Engineer: The target is an EF-hand domain pair protein from Ekhidna, possibly just one domain of it.

Target sequence: MGSPTTTTPRSSRSVFSETQKRKVHHLFNVLDIDRNGQLQPNDFVNVGKKIVAQLGLRERSRSGKLILLKSHRLFVQLLTDLHNPELSLTLWDWVAFFRDQIESDEPGILDHYIHRTSRHIFDLFDMNKDKLISQEEYANMLTIYNIPHKMAIQGFEELDSNSDNYISCDEMVQGLNNFFRSSDVNAKGNLIFGDWK

Starting minibinder sequence: MTEEEKKRRKYLKRNLRSASLEVLKFIAYIAQLDGEIGEEQEEIDYDKLTKEEVMELLKKYLEEYGDKLDEDMKEFVEVLLEIDEEEQ

The two are predicted to dock like this:
Amino acid sequence: MGSPTTTTPRSSRSVFSETQKRKVHHLFNVLDIDRNGQLQPNDFVNVGKKIVAQLGLRERSRSGKLILLKSHRLFVQLLTDLHNPELSLTLWDWVAFFRDQIESDEPGILDHYIHRTSRHIFDLFDMNKDKLISQEEYANMLTIYNIPHKMAIQGFEELDSNSDNYISCDEMVQGLNNFFRSSDVNAKGNLIFGDWK
Amino acid sequence: MTEEEKKRRKYLKRNLRSASLEVLKFIAYIAQLDGEIGEEQEEIDYDKLTKEEVMELLKKYLEEYGDKLDEDMKEFVEVLLEIDEEEQ
Repeated sequence: MGSPTTTTPRSSRSVFSETQKRKVHHLFNVLDIDRNGQLQPNDFVNVGKKIVAQLGLRERSRSGKLILLKSHRLFVQLLTDLHNPELSLTLWDWVAFFRDQIESDEPGILDHYIHRTSRHIFDLFDMNKDKLISQEEYANMLTIYNIPHKMAIQGFEELDSNSDNYISCDEMVQGLNNFFRSSDVNAKGNLIFGDWK
Repeated sequence: MTEEEKKRRKYLKRNLRSASLEVLKFIAYIAQLDGEIGEEQEEIDYDKLTKEEVMELLKKYLEEYGDKLDEDMKEFVEVLLEIDEEEQ
């Protein structure tokens, strides 16, 4: 077992590994709810509608409207971050974005995406405003994305670093960072969106 | 603004220059929802709007709803208006 060769930060670029590519591809498939090979507004808005129904809310209620609004925001922010001029993202667009960000020596865009995504996930799921996501809230959300309940529990347990049965925003940020940036098949955060293999 | 924030805004501005009319309409719709949440939403047929009409709505929403807009959505609207002014 050897140590990696030390390189200067400005002269080296991270390589987009097969592990990272599989994880990014998996996330696209998770988000592509209707399996049409594209991410479109309906993929996000329809998830919002399912959340509203799951919580027993009416879509026209204040809380229902807020959830739907957050779902719309998530898509447009994603679309803008990926520099896509249309209301549709292909798998190729998706993979190219993450490859470019991971291989780039300008790390701020992916870091911003990770932070903003974590905050939006919290805003969407934290209906009681306590800044924490329970195991049940997490598993219910991933089930909407057709991730088996058992895998969702496993992913939650890996994110819950202090074993208090809640995920903080910091734990979500750390998990997403590991998901996108680690090439270790055993990294914590790999299962945040279910089994990527 | 910090140096990191300046870089991100420049990146955002580059991305928004190429946005289609459909993307602009979608941003305007979301800005309307932000400003009118909890109230009666004005009915607007975004499908029929021209680019000029969309930009006028964005200006209106920034002026009327400013502090009610989501932080990121407010930035999107501001950058779009900057681009529009540069193109005038």

Analyst: The structures and binding effects discussed here are all predicted, not measured.

Engineer: I'm curious whether the binder edit S20A leaves the target bound more firmly than the starting design, our first baseline, does.

Analyst: No, less firmly, according to the prediction. Binder S20 sits in the loop between helices 1 and 2 and hydrogen bonds to the backbone of target P85, partly through its own backbone. The alanine mutant cannot be placed reliably on the target, so I can only infer that the serine hydroxyl helps secure this loop. S20 stays.

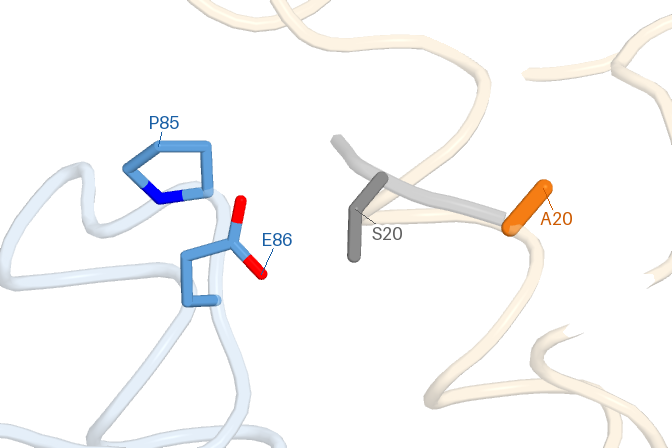
S20A laid onto the baseline's pose near target P85 and E86, with the old side chain gray, the new one orange and target residues blue. Here and below, any dashes link polar atoms that lie close in one sampled model; some don't hold up in repeat predictions, and the text doesn't count them.

Engineer: How would you characterise the impact of A19E on the bound state?

Analyst: The modelled bound state is destabilised. Binder A19, in the same loop, only grazes target P85, and the mutant has no dependable pose to compare. A long, charged side chain may be hard to accommodate there, but the contacts don't establish a cause. We keep alanine.

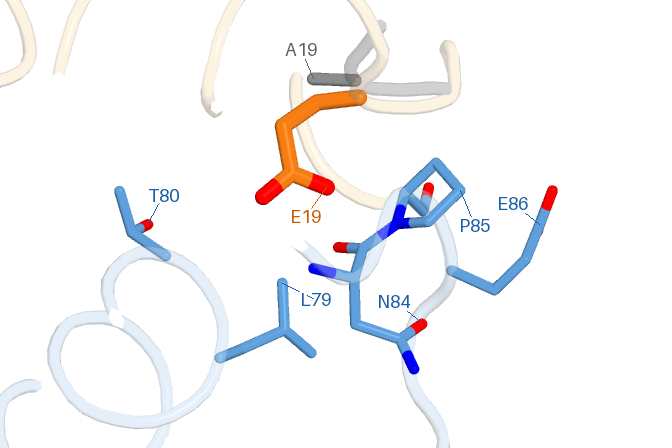
A19E overlaid on the baseline's pose, beside target N84, P85 and E86.

Engineer: If R14N were made, would binding to the target suffer?

Analyst: No, it is predicted to hold steady. Arginine and asparagine at this helix 1 position both just brush target H83, which suggests that neither contributes much. Elsewhere, binder I30 loses its contact with target V76 at no apparent cost. The edit is not carried forward.

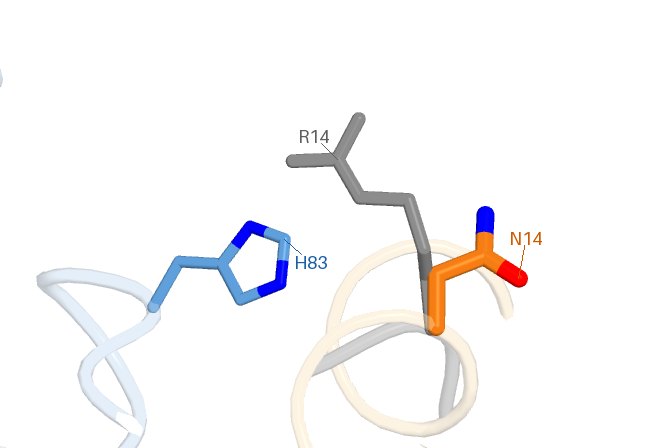
R14N beside target H83.

Engineer: Would you expect V23Q to destabilise the complex?

Analyst: Yes, the complex is expected to be less stable. Binder V23, in helix 2, rests against E86 and L87 in a target loop. With glutamine, no trustworthy binding arrangement emerges. A longer, polar side chain is plausibly a poor substitute for valine against a leucine, and the baseline is unchanged.

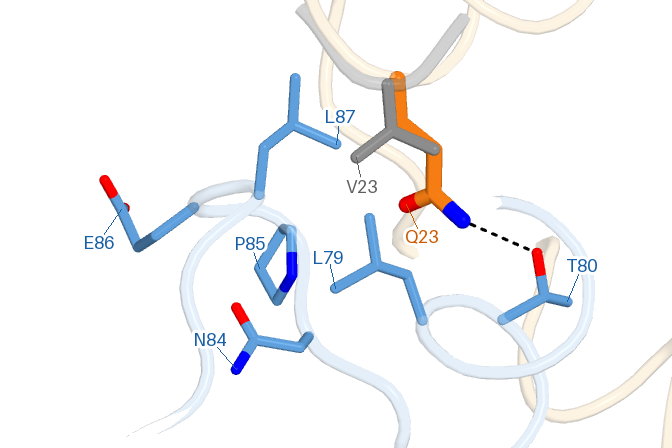
V23Q with target L79, P85, E86 and L87.

Engineer: Does N15L favour binding or disfavour it?

Analyst: The prediction is that it disfavours binding. Binder N15, in helix 1, hydrogen bonds to the backbone of target T80 and lies against target H83. A leucine side chain cannot make that bond, which may explain the loss, though the mutant's placement is too uncertain to show its contacts. N15 remains.

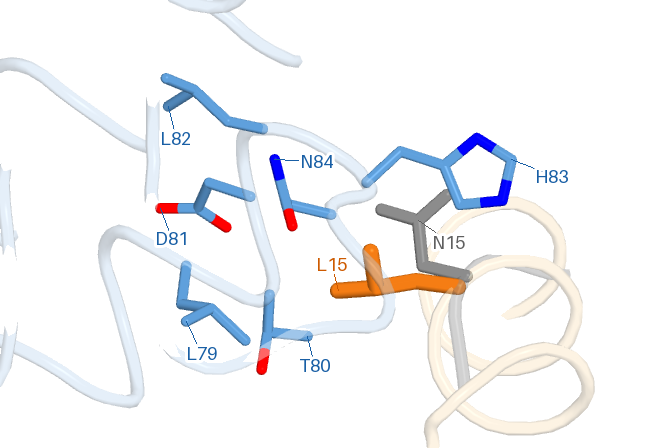
N15L superimposed on the baseline's pose, near target T80, D81 and H83.

Engineer: I'd appreciate your insight on whether I30V leaves the target bound more firmly than the baseline does.

Analyst: Yes, far more firmly in the prediction. Binder I30, in helix 2, sits against target H72 and V76. Valine keeps those partners and adds target R73, while binder L33 gains contact with target H72. Valine is branched like isoleucine but one carbon smaller, so I infer that it lets the binder helix settle more snugly against the target helix. This mutant becomes the baseline.

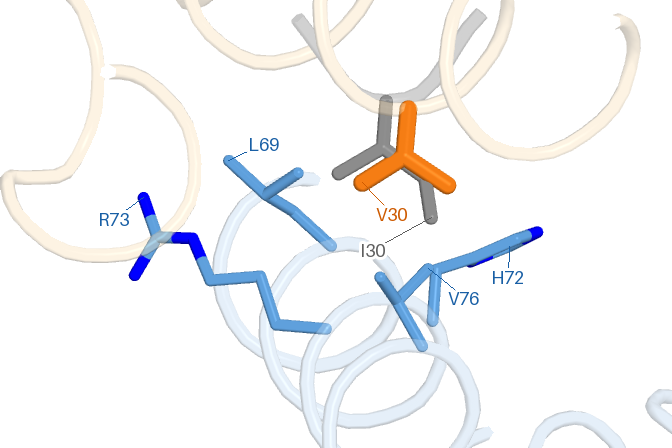
I30V among target L69, H72, R73 and V76.

Engineer: With V30 in place, how would you characterise the impact of V23Q on the bound state?

Analyst: The computed bound state is strongly destabilised. Glutamine still touches target L87 but loses the contact valine has with target E86. Binder S20 now leans on target P85 without their backbone-to-backbone hydrogen bond. Farther along helix 2, binder L33 loses contact with target H72, and binder D34 with target L69. A poor fit at position 23 seems to disturb both loop and helix, so valine stays.

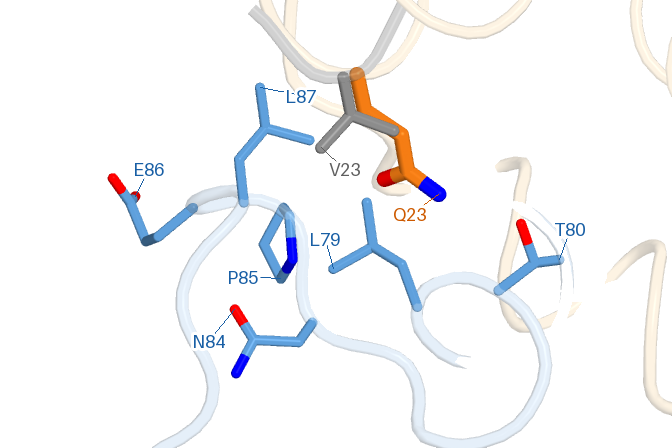
V23Q in the V30 background, with target P85, E86 and L87.

Engineer: If R8Y were made, would binding suffer?

Analyst: No, predicted binding actually improves. Binder R8, in helix 1, lies against target H112, and in the starting design it is close to the similarly charged target R116. Tyrosine keeps the H112 contact, rests on R116, and hydrogen bonds to target D81 and R116. Binder D72 also gains contact with target R116 and a hydrogen bond to target H120. Relief of charge repulsion and the new interactions may both contribute. R8Y joins I30V in the baseline.

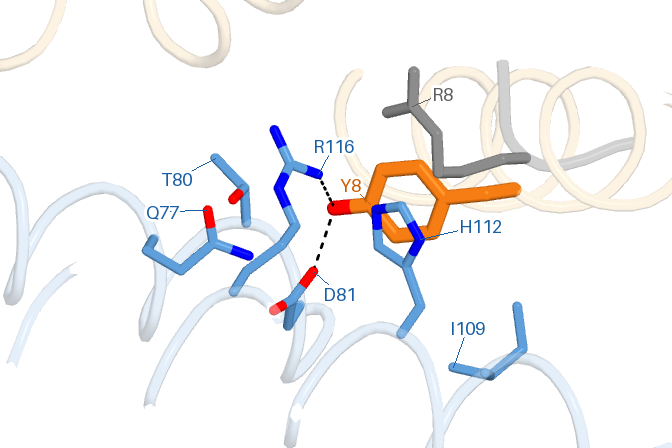
R8Y with target D81, I109, H112 and R116.

Engineer: Would you expect K7G to destabilise the complex?

Analyst: No, its predicted stability stays about the same. Binder K7, in helix 1, makes only glancing contact with target E106, and glycine has no lasting contact with the target. Glycine can weaken a helix, but no penalty is evident here. With nothing gained, the baseline keeps lysine.

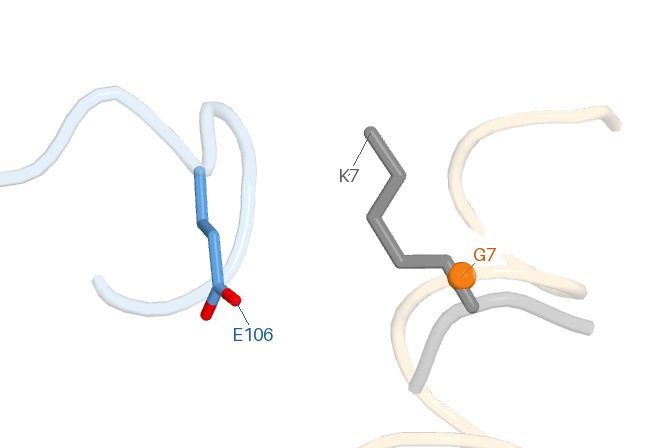
K7G near target E106.

Engineer: Does N15T favour binding or disfavour it?

Analyst: It disfavours binding, as modelled. Threonine touches target T80 and H83 and hydrogen bonds to H83, but lacks asparagine's bond to the T80 backbone. Binder D72 also loses its hydrogen bond to target H120. Being polar is apparently not enough, perhaps because threonine's hydroxyl cannot reach as far as asparagine's amide. The edit is dropped.

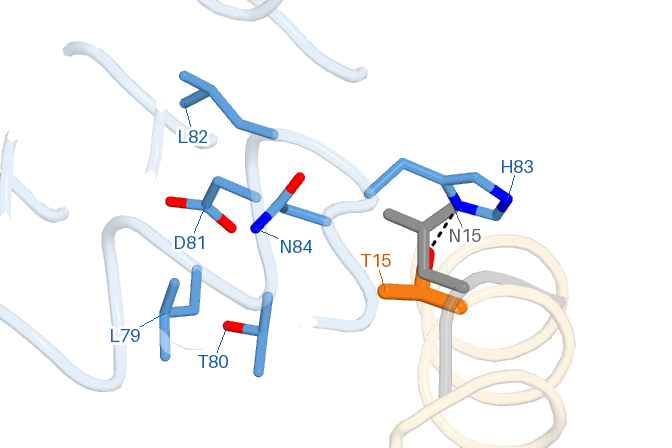
N15T alongside target T80, D81 and H83.

Engineer: I'm curious whether N15L, now on the R8Y/I30V baseline, leaves the target bound more firmly.

Analyst: No, it is predicted to be bound much less firmly. Leucine gives up the hydrogen bond to the target T80 backbone and the contact with target H83, and merely skims target T80 and N84. Binder Y11 also stops packing against target D81, and binder V30 against target R73. Together with threonine, this points to the backbone bond as the reason asparagine suits the site. We retain N15.

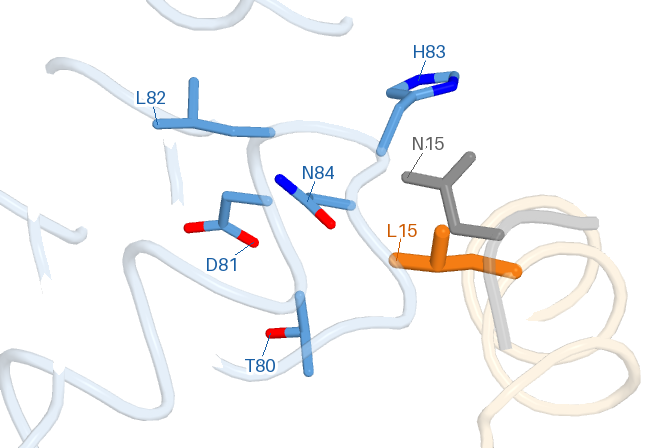
N15L in the R8Y/I30V background, with target T80, H83 and N84.

Engineer: How would you describe the effect of V23N on the bound state?

Analyst: The modelled bound state is greatly destabilised. Like glutamine, asparagine keeps contact with target L87 and loses target E86. A new salt bridge between binder D70 and target R119 does not make up the difference. Since the shorter amide also fares badly, length alone is unlikely to be the problem; the site seems to prefer valine's nonpolar, branched shape. V23 stays.

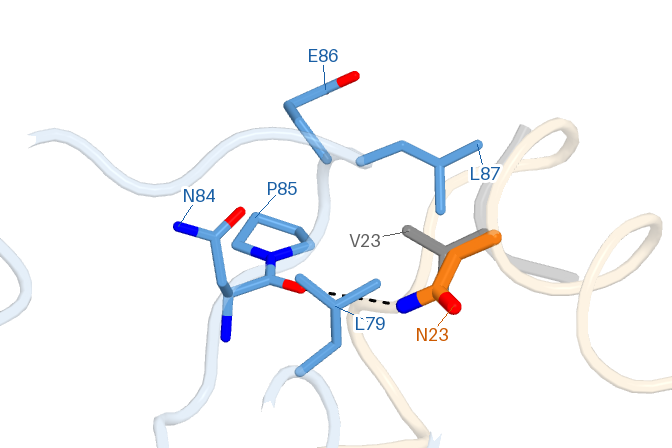
V23N next to target L79, E86 and L87.

Engineer: If V30L were made, would binding to the target suffer?

Analyst: Yes, predicted binding suffers badly. Leucine keeps target H72 and V76 but trades target R73 for L69. Binder Y29 and L33 both lose contact with target H72, and binder M73 with target V76. Isoleucine and leucine are both hydrophobic and both trail valine by a wide margin, which suggests that there is little room for an extra carbon. The baseline keeps V30.

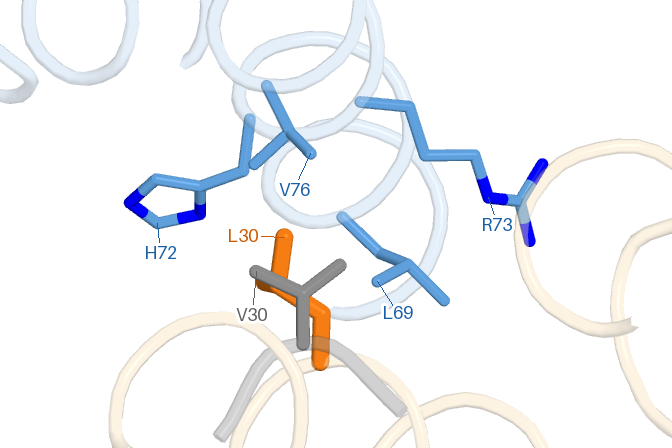
V30L among target L69, H72, R73 and V76.

Engineer: Would you expect D72W to destabilise the complex?

Analyst: Yes, the complex is expected to lose stability. Binder D72, in helix 4, forms salt bridges with target R116 and R119 and a hydrogen bond with target H120. Tryptophan lies against R116 and H120 but makes none of those polar interactions. This basic patch probably gains more from a negative charge than from a large aromatic surface, so aspartate remains.

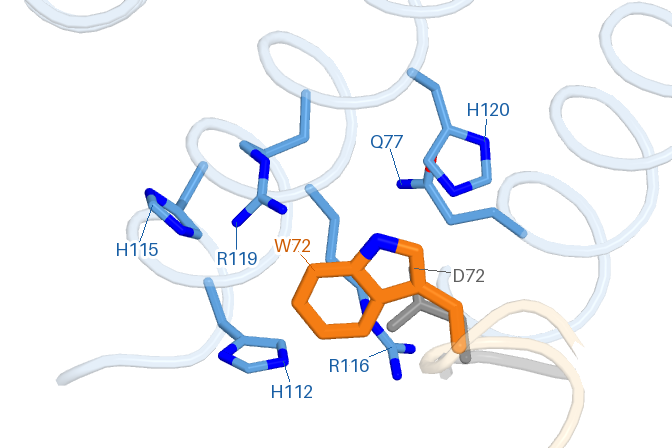
D72W with target R116, R119 and H120.

Engineer: Does L62N favour binding or disfavour it?

Analyst: Neither, it seems from the prediction. Position 62 is in binder helix 3, and neither leucine nor asparagine makes sustained contact with the target. That fits an unchanged outcome, though it says little about the stability of the binder's own fold. The edit is not adopted.

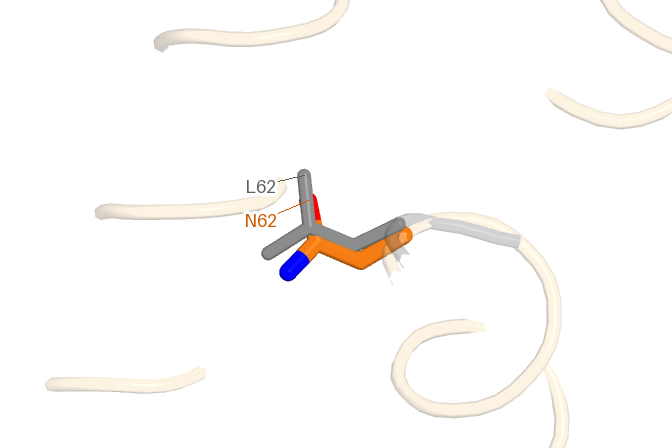
L62N, with no target residue close enough to be drawn.

Engineer: I'd like your view on whether F26Y leaves the target bound more firmly than the baseline does.

Analyst: Yes, more firmly, as computed. Binder F26, in helix 2, nestles among target P41, H72, F75, V76 and L87. Tyrosine preserves all of those contacts and adds a hydrogen bond to H72. The likely benefit is a ring that still fills this largely hydrophobic pocket while its hydroxyl finds a polar partner. Binder Y29 loses contact with target H72, apparently an affordable cost. F26Y enters the baseline.

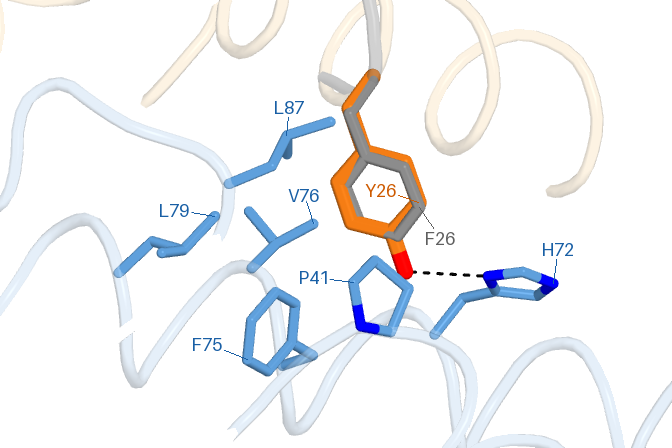
F26Y surrounded by target P41, H72, F75, V76 and L87.

Engineer: How would you characterise the impact of S18T on the bound state?

Analyst: The predicted bound state is essentially unaltered. In this baseline, binder S18, at the end of helix 1, only lightly touches target H83 and P85. Threonine hydrogen bonds to H83, and the contacts don't explain why that brings no gain. Serine stays.

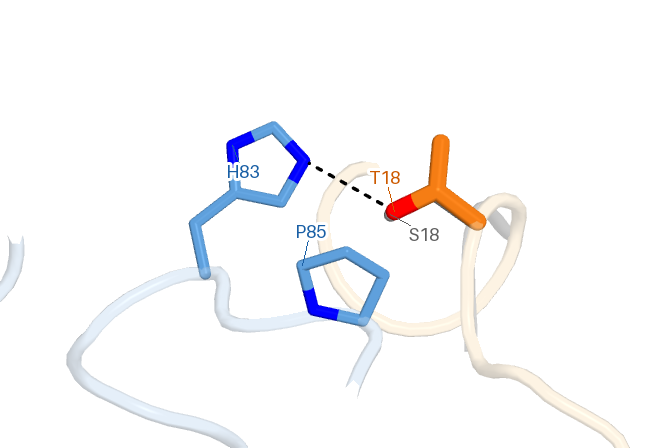
S18T beside target H83 and P85.

Engineer: Which design comes out best overall?

Analyst: The R8Y/F26Y/I30V mutant. It is predicted to bind far better than the starting design, and its interface is modelled with confidence.

Its sequence: MTEEEKKYRKYLKRNLRSASLEVLKYIAYVAQLDGEIGEEQEEIDYDKLTKEEVMELLKKYLEEYGDKLDEDMKEFVEVLLEIDEEEQ

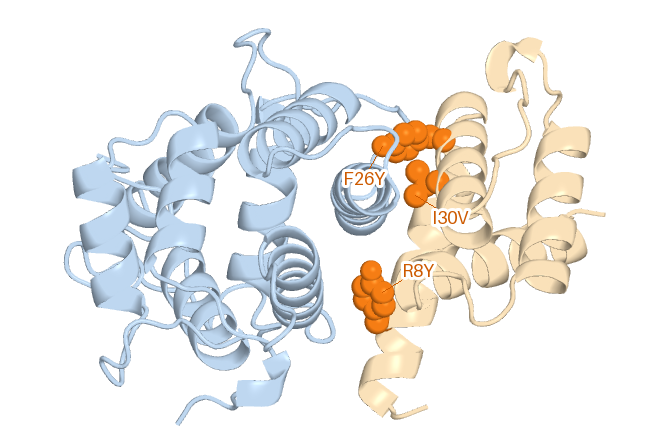
The whole final complex, with the target pale blue, the binder pale orange and the side chains changed by R8Y/F26Y/I30V as orange spheres.

Engineer: What does this target want from a binder?

Analyst: On binder helix 2, the predictions favour closely fitted, mostly nonpolar side chains. That means valine at 23 against target E86 and L87, tyrosine at 26 to fill the pocket and bond to target H72, and a compact valine at 30 against target H72, R73 and V76.

Around that core, they favour specific polar partners. Binder Y8 bonds to target D81 and R116, binder N15 and S20 engage the target backbone at T80 and P85, and the acidic binder D72 meets target R116, R119 and H120. The edits tried at binder positions 7, 14, 18 and 62 make little difference.

In the binder, the predictions argue against amides at 23, the larger leucine or isoleucine at 30, and arginine at 8. They also disfavour leucine or threonine at 15, glutamate at 19, alanine at 20, and exchanging the charge at 72 for tryptophan's bulk.